# Editing a minibinder against a ThuA domain-containing protein

The target is a ThuA domain-containing protein from a Candidatus Lokiarchaeota archaeon.

Target sequence: MTNQIKNKIRLLLVSGGASFENTIFRIFNVIDEIEWTHIDSDKKAFIEDLREKYDVLIMYNLNQNPDEIVKSNLKLFIEASKGVIILHHAIATYNSWQWWNEEFVGGKYLMQPDGDLPSSNYMSHQEIIGIPVGKHPITSSLKGLPIHMYDETYKNMWLSPKIKVVLQTNLFTSDKPLIWISPYKKSRVVVIIPGHGWGAHYNLGFRNLLKDAILWAGYKS

Starting binder: MESSLSADEAELQQERQEELDEIWKEAQEIIDNEPLSDEEVAELISKAMKEFQAIFRKFRLRRLLRR

Backbone model:
Amino acid sequence: MTNQIKNKIRLLLVSGGASFENTIFRIFNVIDEIEWTHIDSDKKAFIEDLREKYDVLIMYNLNQNPDEIVKSNLKLFIEASKGVIILHHAIATYNSWQWWNEEFVGGKYLMQPDGDLPSSNYMSHQEIIGIPVGKHPITSSLKGLPIHMYDETYKNMWLSPKIKVVLQTNLFTSDKPLIWISPYKKSRVVVIIPGHGWGAHYNLGFRNLLKDAILWAGYKS
Amino acid sequence: MESSLSADEAELQQERQEELDEIWKEAQEIIDNEPLSDEEVAELISKAMKEFQAIFRKFRLRRLLRR
């Protein structure tokens, strides 16, 4: 018998502040390489130091004003080179925290206009054709071919010029990047814009992309 | 660069979105209220996605016929 995986990635999913479809949990239930925990509030999750408990964090929450303990414990986790995935609506989280948006995430869904920039917008039930850009472990399962899914798109986000796009779309209701690597250097950070509903959660290509993002963020690839 | 829809294109898009939303809501209510296995959810979603595809095809044809 061959032991393929000795240690599982300890994944934390943080939600709260937005409703979401529970079909997301079904994705994690079929990834043999992880153990996963769900906490439905950033305040509950980050009341303590998480560095000894988790390897990868998925942000799937919506909150604009993190308190100081949340910021402090997030920074401890991040600066210890722990992996982070910003999933779908979490791109709108912490609009008021400039370091988070500009240095860490590399993008911001604008909840309100910002100077000359209009607010961001979304469109439900779009036919997304995602095209890999270059080669990256996160998109390796696509083998250079497009992914097709029905999901929500975001447009008019602020995007850092320093992001590395690994999946993109030409759909006019969407900004071009669908998946990007943050410019942040102390940890592995990836933003995944799709993931709203069952159209993504039951798409085999999306499930493989999310699995590969977790493995990459956890330093297994 | 932003792009925008003409008034006629915006009307067709709104009609399409209303039809897609109805299909989505019907599937989601079943998923939320019935104790389905993963395979049963996948079958329901496969059916809903075929309906999505048909709606997108219908509205592409309607847009072409307006030209």

The 67-residue binder lays two helices against the target. On helix 1, W24 touches target E21, H125 and W198. On helix 2, D38 forms a salt bridge with target R26, I45 rests on target W198 and Y202, and F52 and F56 meet target Y150. All structures and outcomes here come from computation, not measurement.

Each variant is built on and compared with the current lead, initially the starting design. Edits always refer to the binder.

## 1. D21T and Q53Y

Are D21T and Q53Y positive, negative or neutral for affinity?

Prediction: Strongly negative, with no reliable binding arrangement. In the current lead, D21 on helix 1 hydrogen-bonds to target H125, and Q53 on helix 2 grazes target Y150. Threonine may miss that bond, or tyrosine may crowd its neighbors.

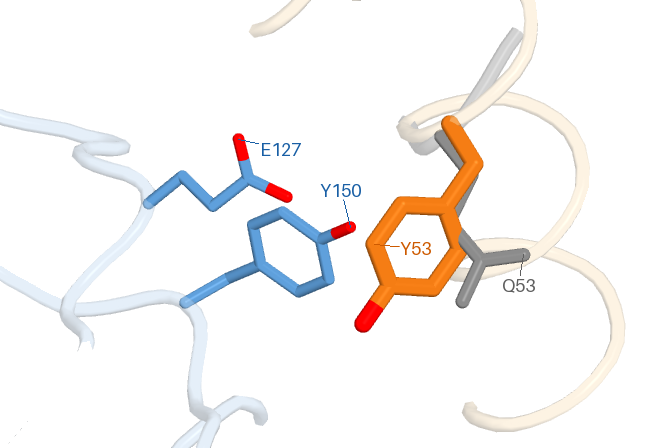
Q53Y near target E127 and Y150, overlaid on the earlier design's pose, with the old side chain gray, the new one orange and target residues blue. Throughout, dashed lines are the polar contacts of just the one model drawn; the discussion ignores those that don't recur across predictions.

## 2. L5M, D21K and A27V

Are L5M, D21K and A27V a good idea for binding?

Prediction: Neither good nor bad; binding holds steady. Methionine in the opening loop keeps leucine's contact with target F172, and valine on helix 1 keeps alanine's with target W198. K21 only brushes target H125, so the hydrogen bond there appears dispensable.

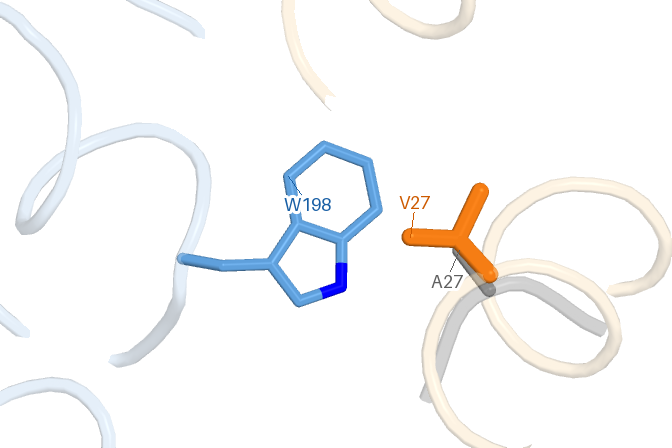
A27V beside target W198.

## 3. A42M and F52V

Do A42M and F52V tend to improve or spoil binding?

Prediction: They tend to spoil it. On helix 2, M42 still touches target Y202. F52 spans target H125, Y150 and W198, but valine reaches only Y150, and nearby contacts shift. The smaller side chain probably underfills this aromatic pocket.

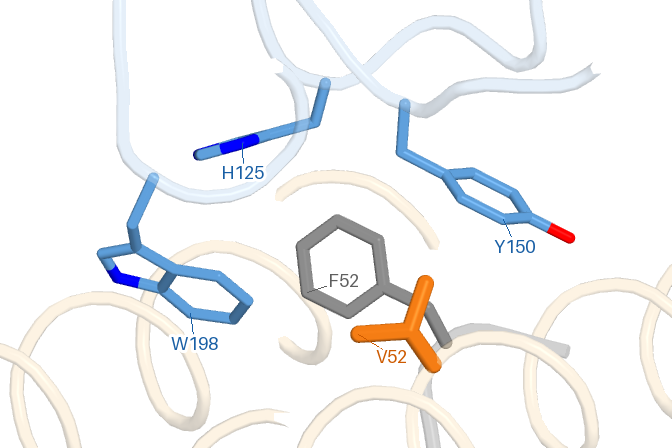
F52V among target H125, Y150 and W198.

## 4. S3Y and F52T

What is the binding outcome of S3Y and F52T?

Prediction: A large reduction, leaving no dependable pose. S3, in the opening loop, has no lasting target contact. Suspicion therefore falls on threonine, a small, polar substitute for a ring that packs against three aromatic residues.

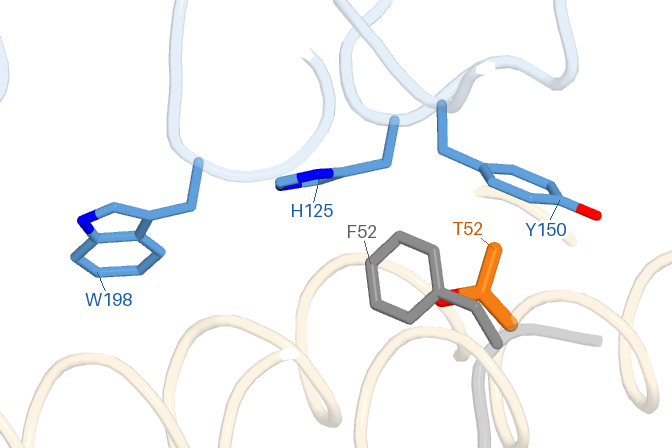
F52T with target H125, Y150 and W198.

## 5. L5Y and A27I

How do L5Y and A27I rate for affinity?

Prediction: Neutral, most likely. Y5 loses leucine's contact with target F172, while I27 stays against target W198. The loop contact seems minor, and position 27 appears to have room for larger hydrophobic groups.

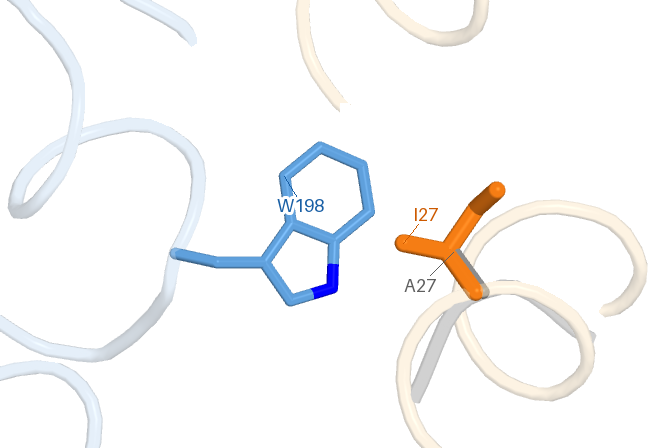
A27I beside target W198.

## 6. E2K, W24F and I45G

E2K, W24F and I45G: good idea or bad?

Prediction: Bad; binding drops sharply, and the model cannot place the binder with confidence. Phenylalanine cannot make W24's hydrogen bond to target E21. Glycine removes the side chain lying on target W198 and Y202 and may loosen helix 2. E2K reverses a loop charge that skims target K155. Any of these could contribute.

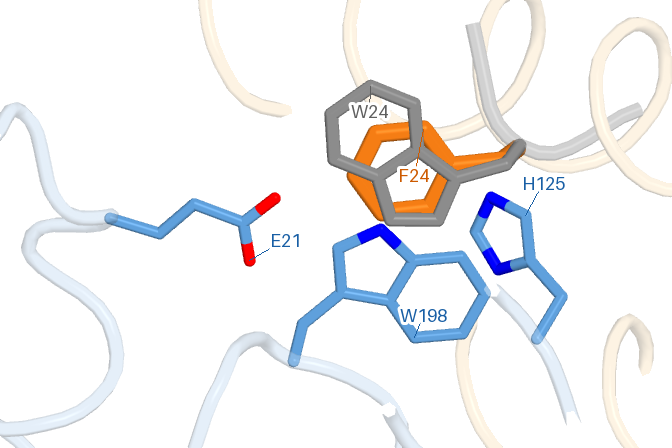
W24F near target E21, H125 and W198.

## 7. Q13N, D38G and A42P

Would Q13N, D38G and A42P help or harm binding?

Prediction: They harm it greatly. G38 gives up aspartate's salt bridge to target R26 and hydrogen bond to target Y202. P42 also leaves Y202, and binder L36 loses its backbone bond to R26. Glycine and proline may both unsettle the start of helix 2. Position 13, on helix 1, has only glancing contacts before and after.

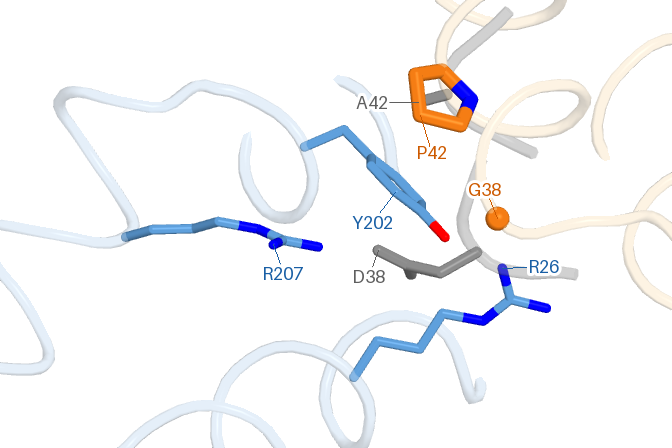
D38G and A42P near target R26, Y202 and R207.

## 8. R16Y and F52I

What happens to binding with R16Y and F52I?

Prediction: A steep reduction, with no trustworthy pose. R16 on helix 1 only grazes target Q126, making F52I the likelier cause. Isoleucine is hydrophobic but lacks a flat ring, so shape probably matters in this pocket.

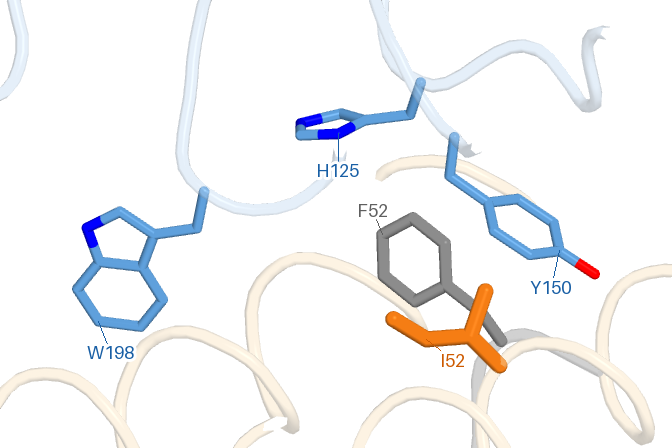
F52I among target H125, Y150 and W198.

## 9. A48Q and R60Q

Are A48Q and R60Q positive, negative or neutral for affinity?

Prediction: Strongly negative; no convincing complex emerges. Both lie on helix 2. Glutamine may be too bulky where A48 meets target W198, and it lacks the charge R60 uses to pair with target E127. Their effects cannot be separated.

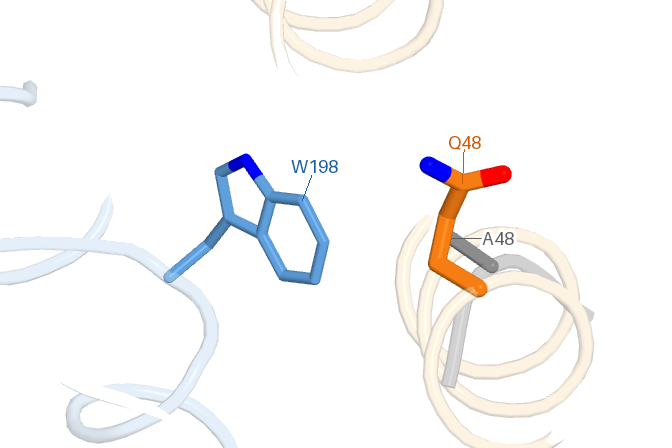
A48Q beside target W198.

## 10. Q28N and M49T

Are Q28N and M49T a good idea?

Prediction: Yes, affinity rises. On helix 1, Q28 rests on target E21 and hydrogen-bonds to target W198; the shorter asparagine bonds to both. On helix 2, position 49 trades target G199 for Y150. Binder I31 loses contact with W198. The added bond or the new packing could explain the gain. Both edits enter the current lead.

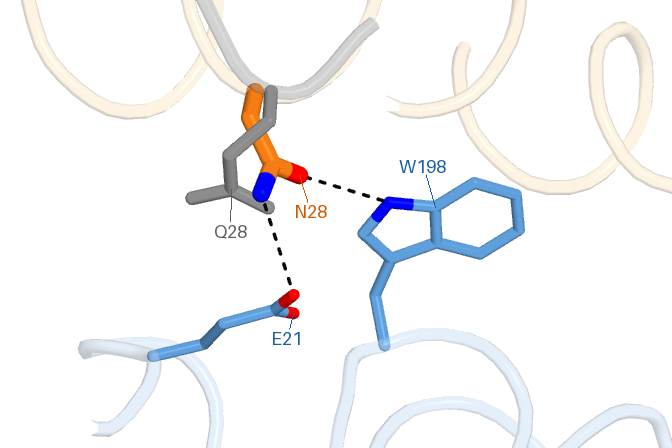
Q28N with target E21 and W198.

## 11. F52Y and F56L

Do F52Y and F56L tend to improve or spoil binding?

Prediction: They tend to spoil it. Y52 gains a hydrogen bond to target H125 but loses target W198. L56 keeps target Y150 while dropping phenylalanine's contacts with Q126 and E127. Lost packing seems to outweigh new bonds, including one from binder Q53 to Y150.

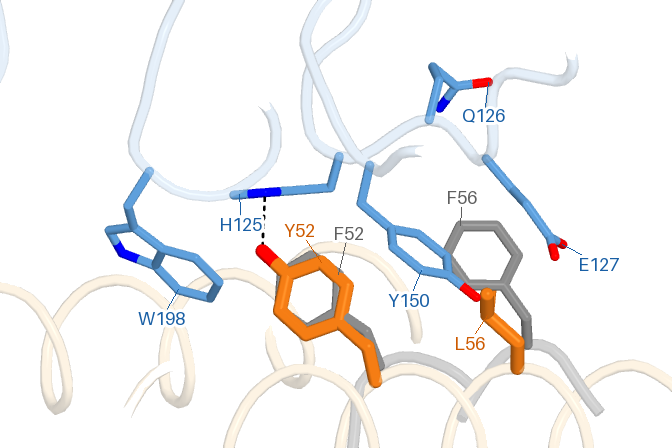
F52Y and F56L near target H125, Q126, E127, Y150 and W198.

## 12. D38E, F52Y and F56V

What is the binding outcome of D38E, F52Y and F56V?

Prediction: A reduction. E38 preserves the current lead's links to target R26, R207 and Y202 and adds V30. Y52 keeps all three pocket contacts and bonds to target H125. V56, however, loses steady contact altogether, making it the main suspect, although binder N28 also loses its bond to target W198.

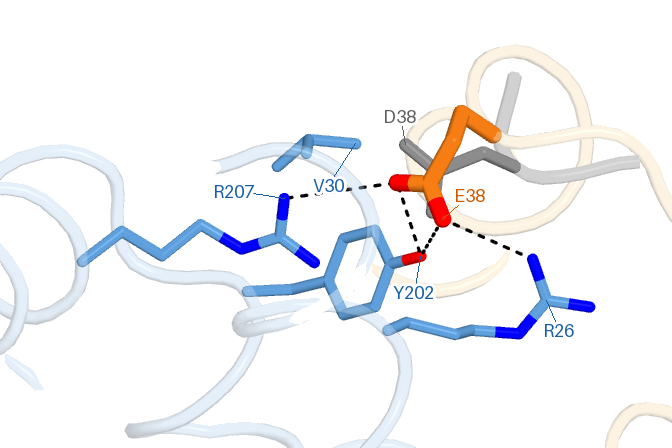
D38E near target R26, V30, Y202 and R207.

## 13. W24S, A27L and F56Y

How do W24S, A27L and F56Y rate for affinity?

Prediction: Positive, most likely. Y56 retains phenylalanine's packing and adds hydrogen bonds to the backbone of target H125 and E127. S24 gives up target E21 and H125 but bonds to target W198, as binder N28 loses that bond. L27 stays on W198, and binder Q17 gains a bond to target Q126. The tyrosine hydroxyl plausibly helps, though no variant isolates it. All three edits join the current lead.

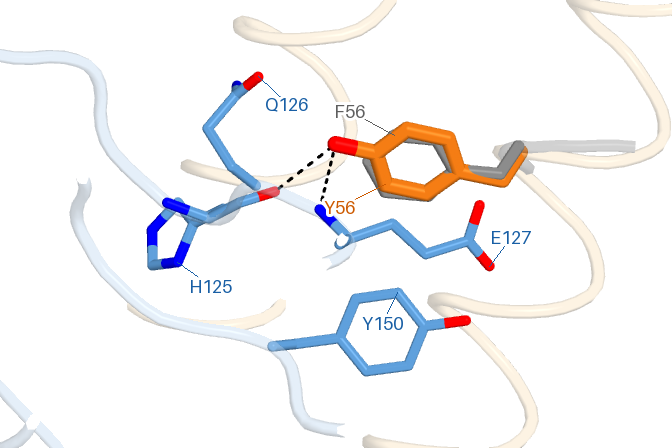
F56Y with target H125, Q126, E127 and Y150.

## 14. E2P, Q53A and L61A

E2P, Q53A and L61A: good idea or bad?

Prediction: Neither, really. Position 2 and position 61, late in helix 2, have no steady target contact before or after. Alanine gives up most of Q53's packing on target Y150, apparently at little cost.

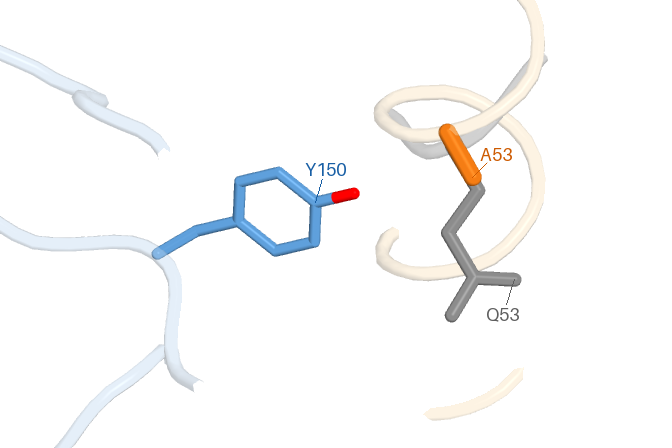
Q53A beside target Y150.

## 15. I31Y and Q53E

Would I31Y and Q53E help or harm binding?

Prediction: They tend to harm it. Position 31 on helix 1 still touches target T23, and E53 still touches target Y150, but binder N28 stops packing against target E21. Tyrosine's bulk may displace N28, or the new negative charge may sit poorly near target E127.

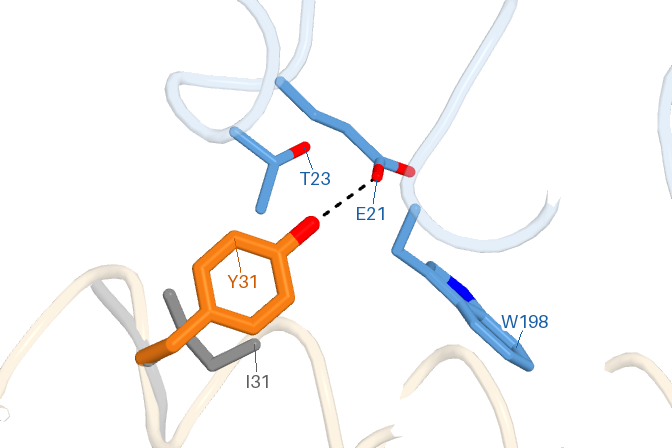
I31Y near target E21, T23 and W198.

## 16. D21E, Q53A and R62K

What happens to binding with D21E, Q53A and R62K?

Prediction: A large reduction. The binder's new glutamate keeps the bond to target H125, A53 grazes target Y150 as in variant 14, and position 62 on helix 2 remains without steady contact. These contacts do not explain the drop.

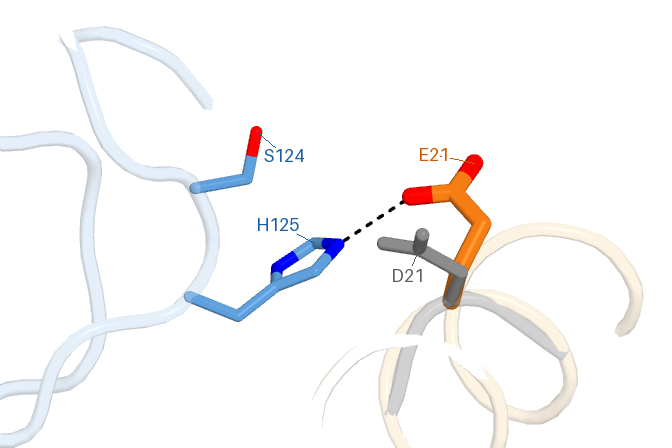
D21E near target S124 and H125.

## 17. L5F, Q13F and D21E

Are L5F, Q13F and D21E positive, negative or neutral for affinity?

Prediction: Neutral, most likely. F5 keeps target F172, F13 loses glutamine's contact with target M123, and binder E21 still bonds to target H125. Binder D38 switches from target R26 to R207, and two contacts with target Q126 disappear. D21E by itself is thus an unlikely explanation for variant 16.

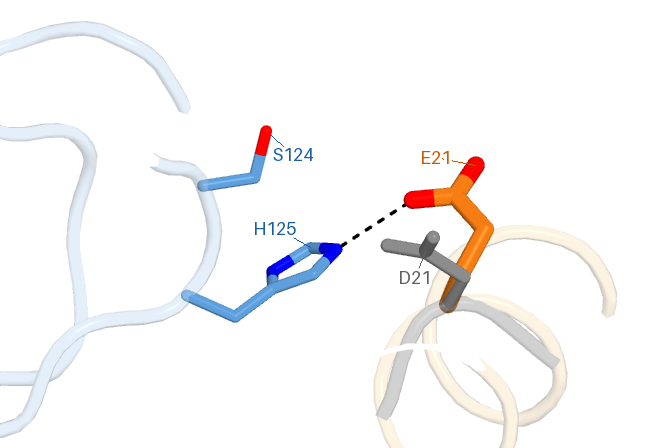
D21E beside target S124 and H125.

## What this target wants from a binder

Variant 13 is the best design by prediction, carrying W24S, A27L, Q28N, M49T and F56Y, and its interface is modelled with confidence.

Final binder: MESSLSADEAELQQERQEELDEISKELNEIIDNEPLSDEEVAELISKATKEFQAIYRKFRLRRLLRR

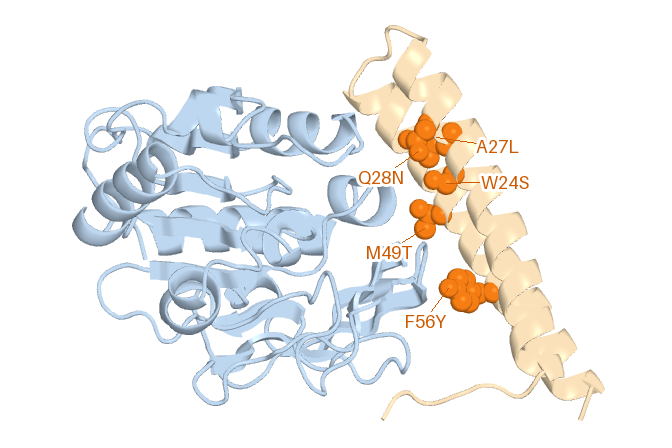
The final complex, with the target pale blue, the binder pale orange and side chains that differ from the start as orange spheres.

The predictions favor two aromatic side chains on helix 2: phenylalanine at 52, among target H125, Y150 and W198, and tyrosine at 56, reaching the backbone of target H125 and E127. Every variant that removes either ring fares worse, though always alongside other edits.

Around target W198, they favor hydrophobic residues at binder positions 27 and 45, alanine at 48, and compact polar residues at 24 and 28. Threonine at 49 adds packing on target Y150. At either end of helix 2, they favor keeping the charge pairs: an acid at 38 facing target R26 or R207, and arginine at 60 facing target E127.

Binder positions 5 and 13 appear tolerant, while 21 and 53 give mixed results. The predictions argue against small or aliphatic replacements at 52 and 56 and against glycine or proline where helix 2 meets the target, and they suggest caution with extra bulk at 31 and 48.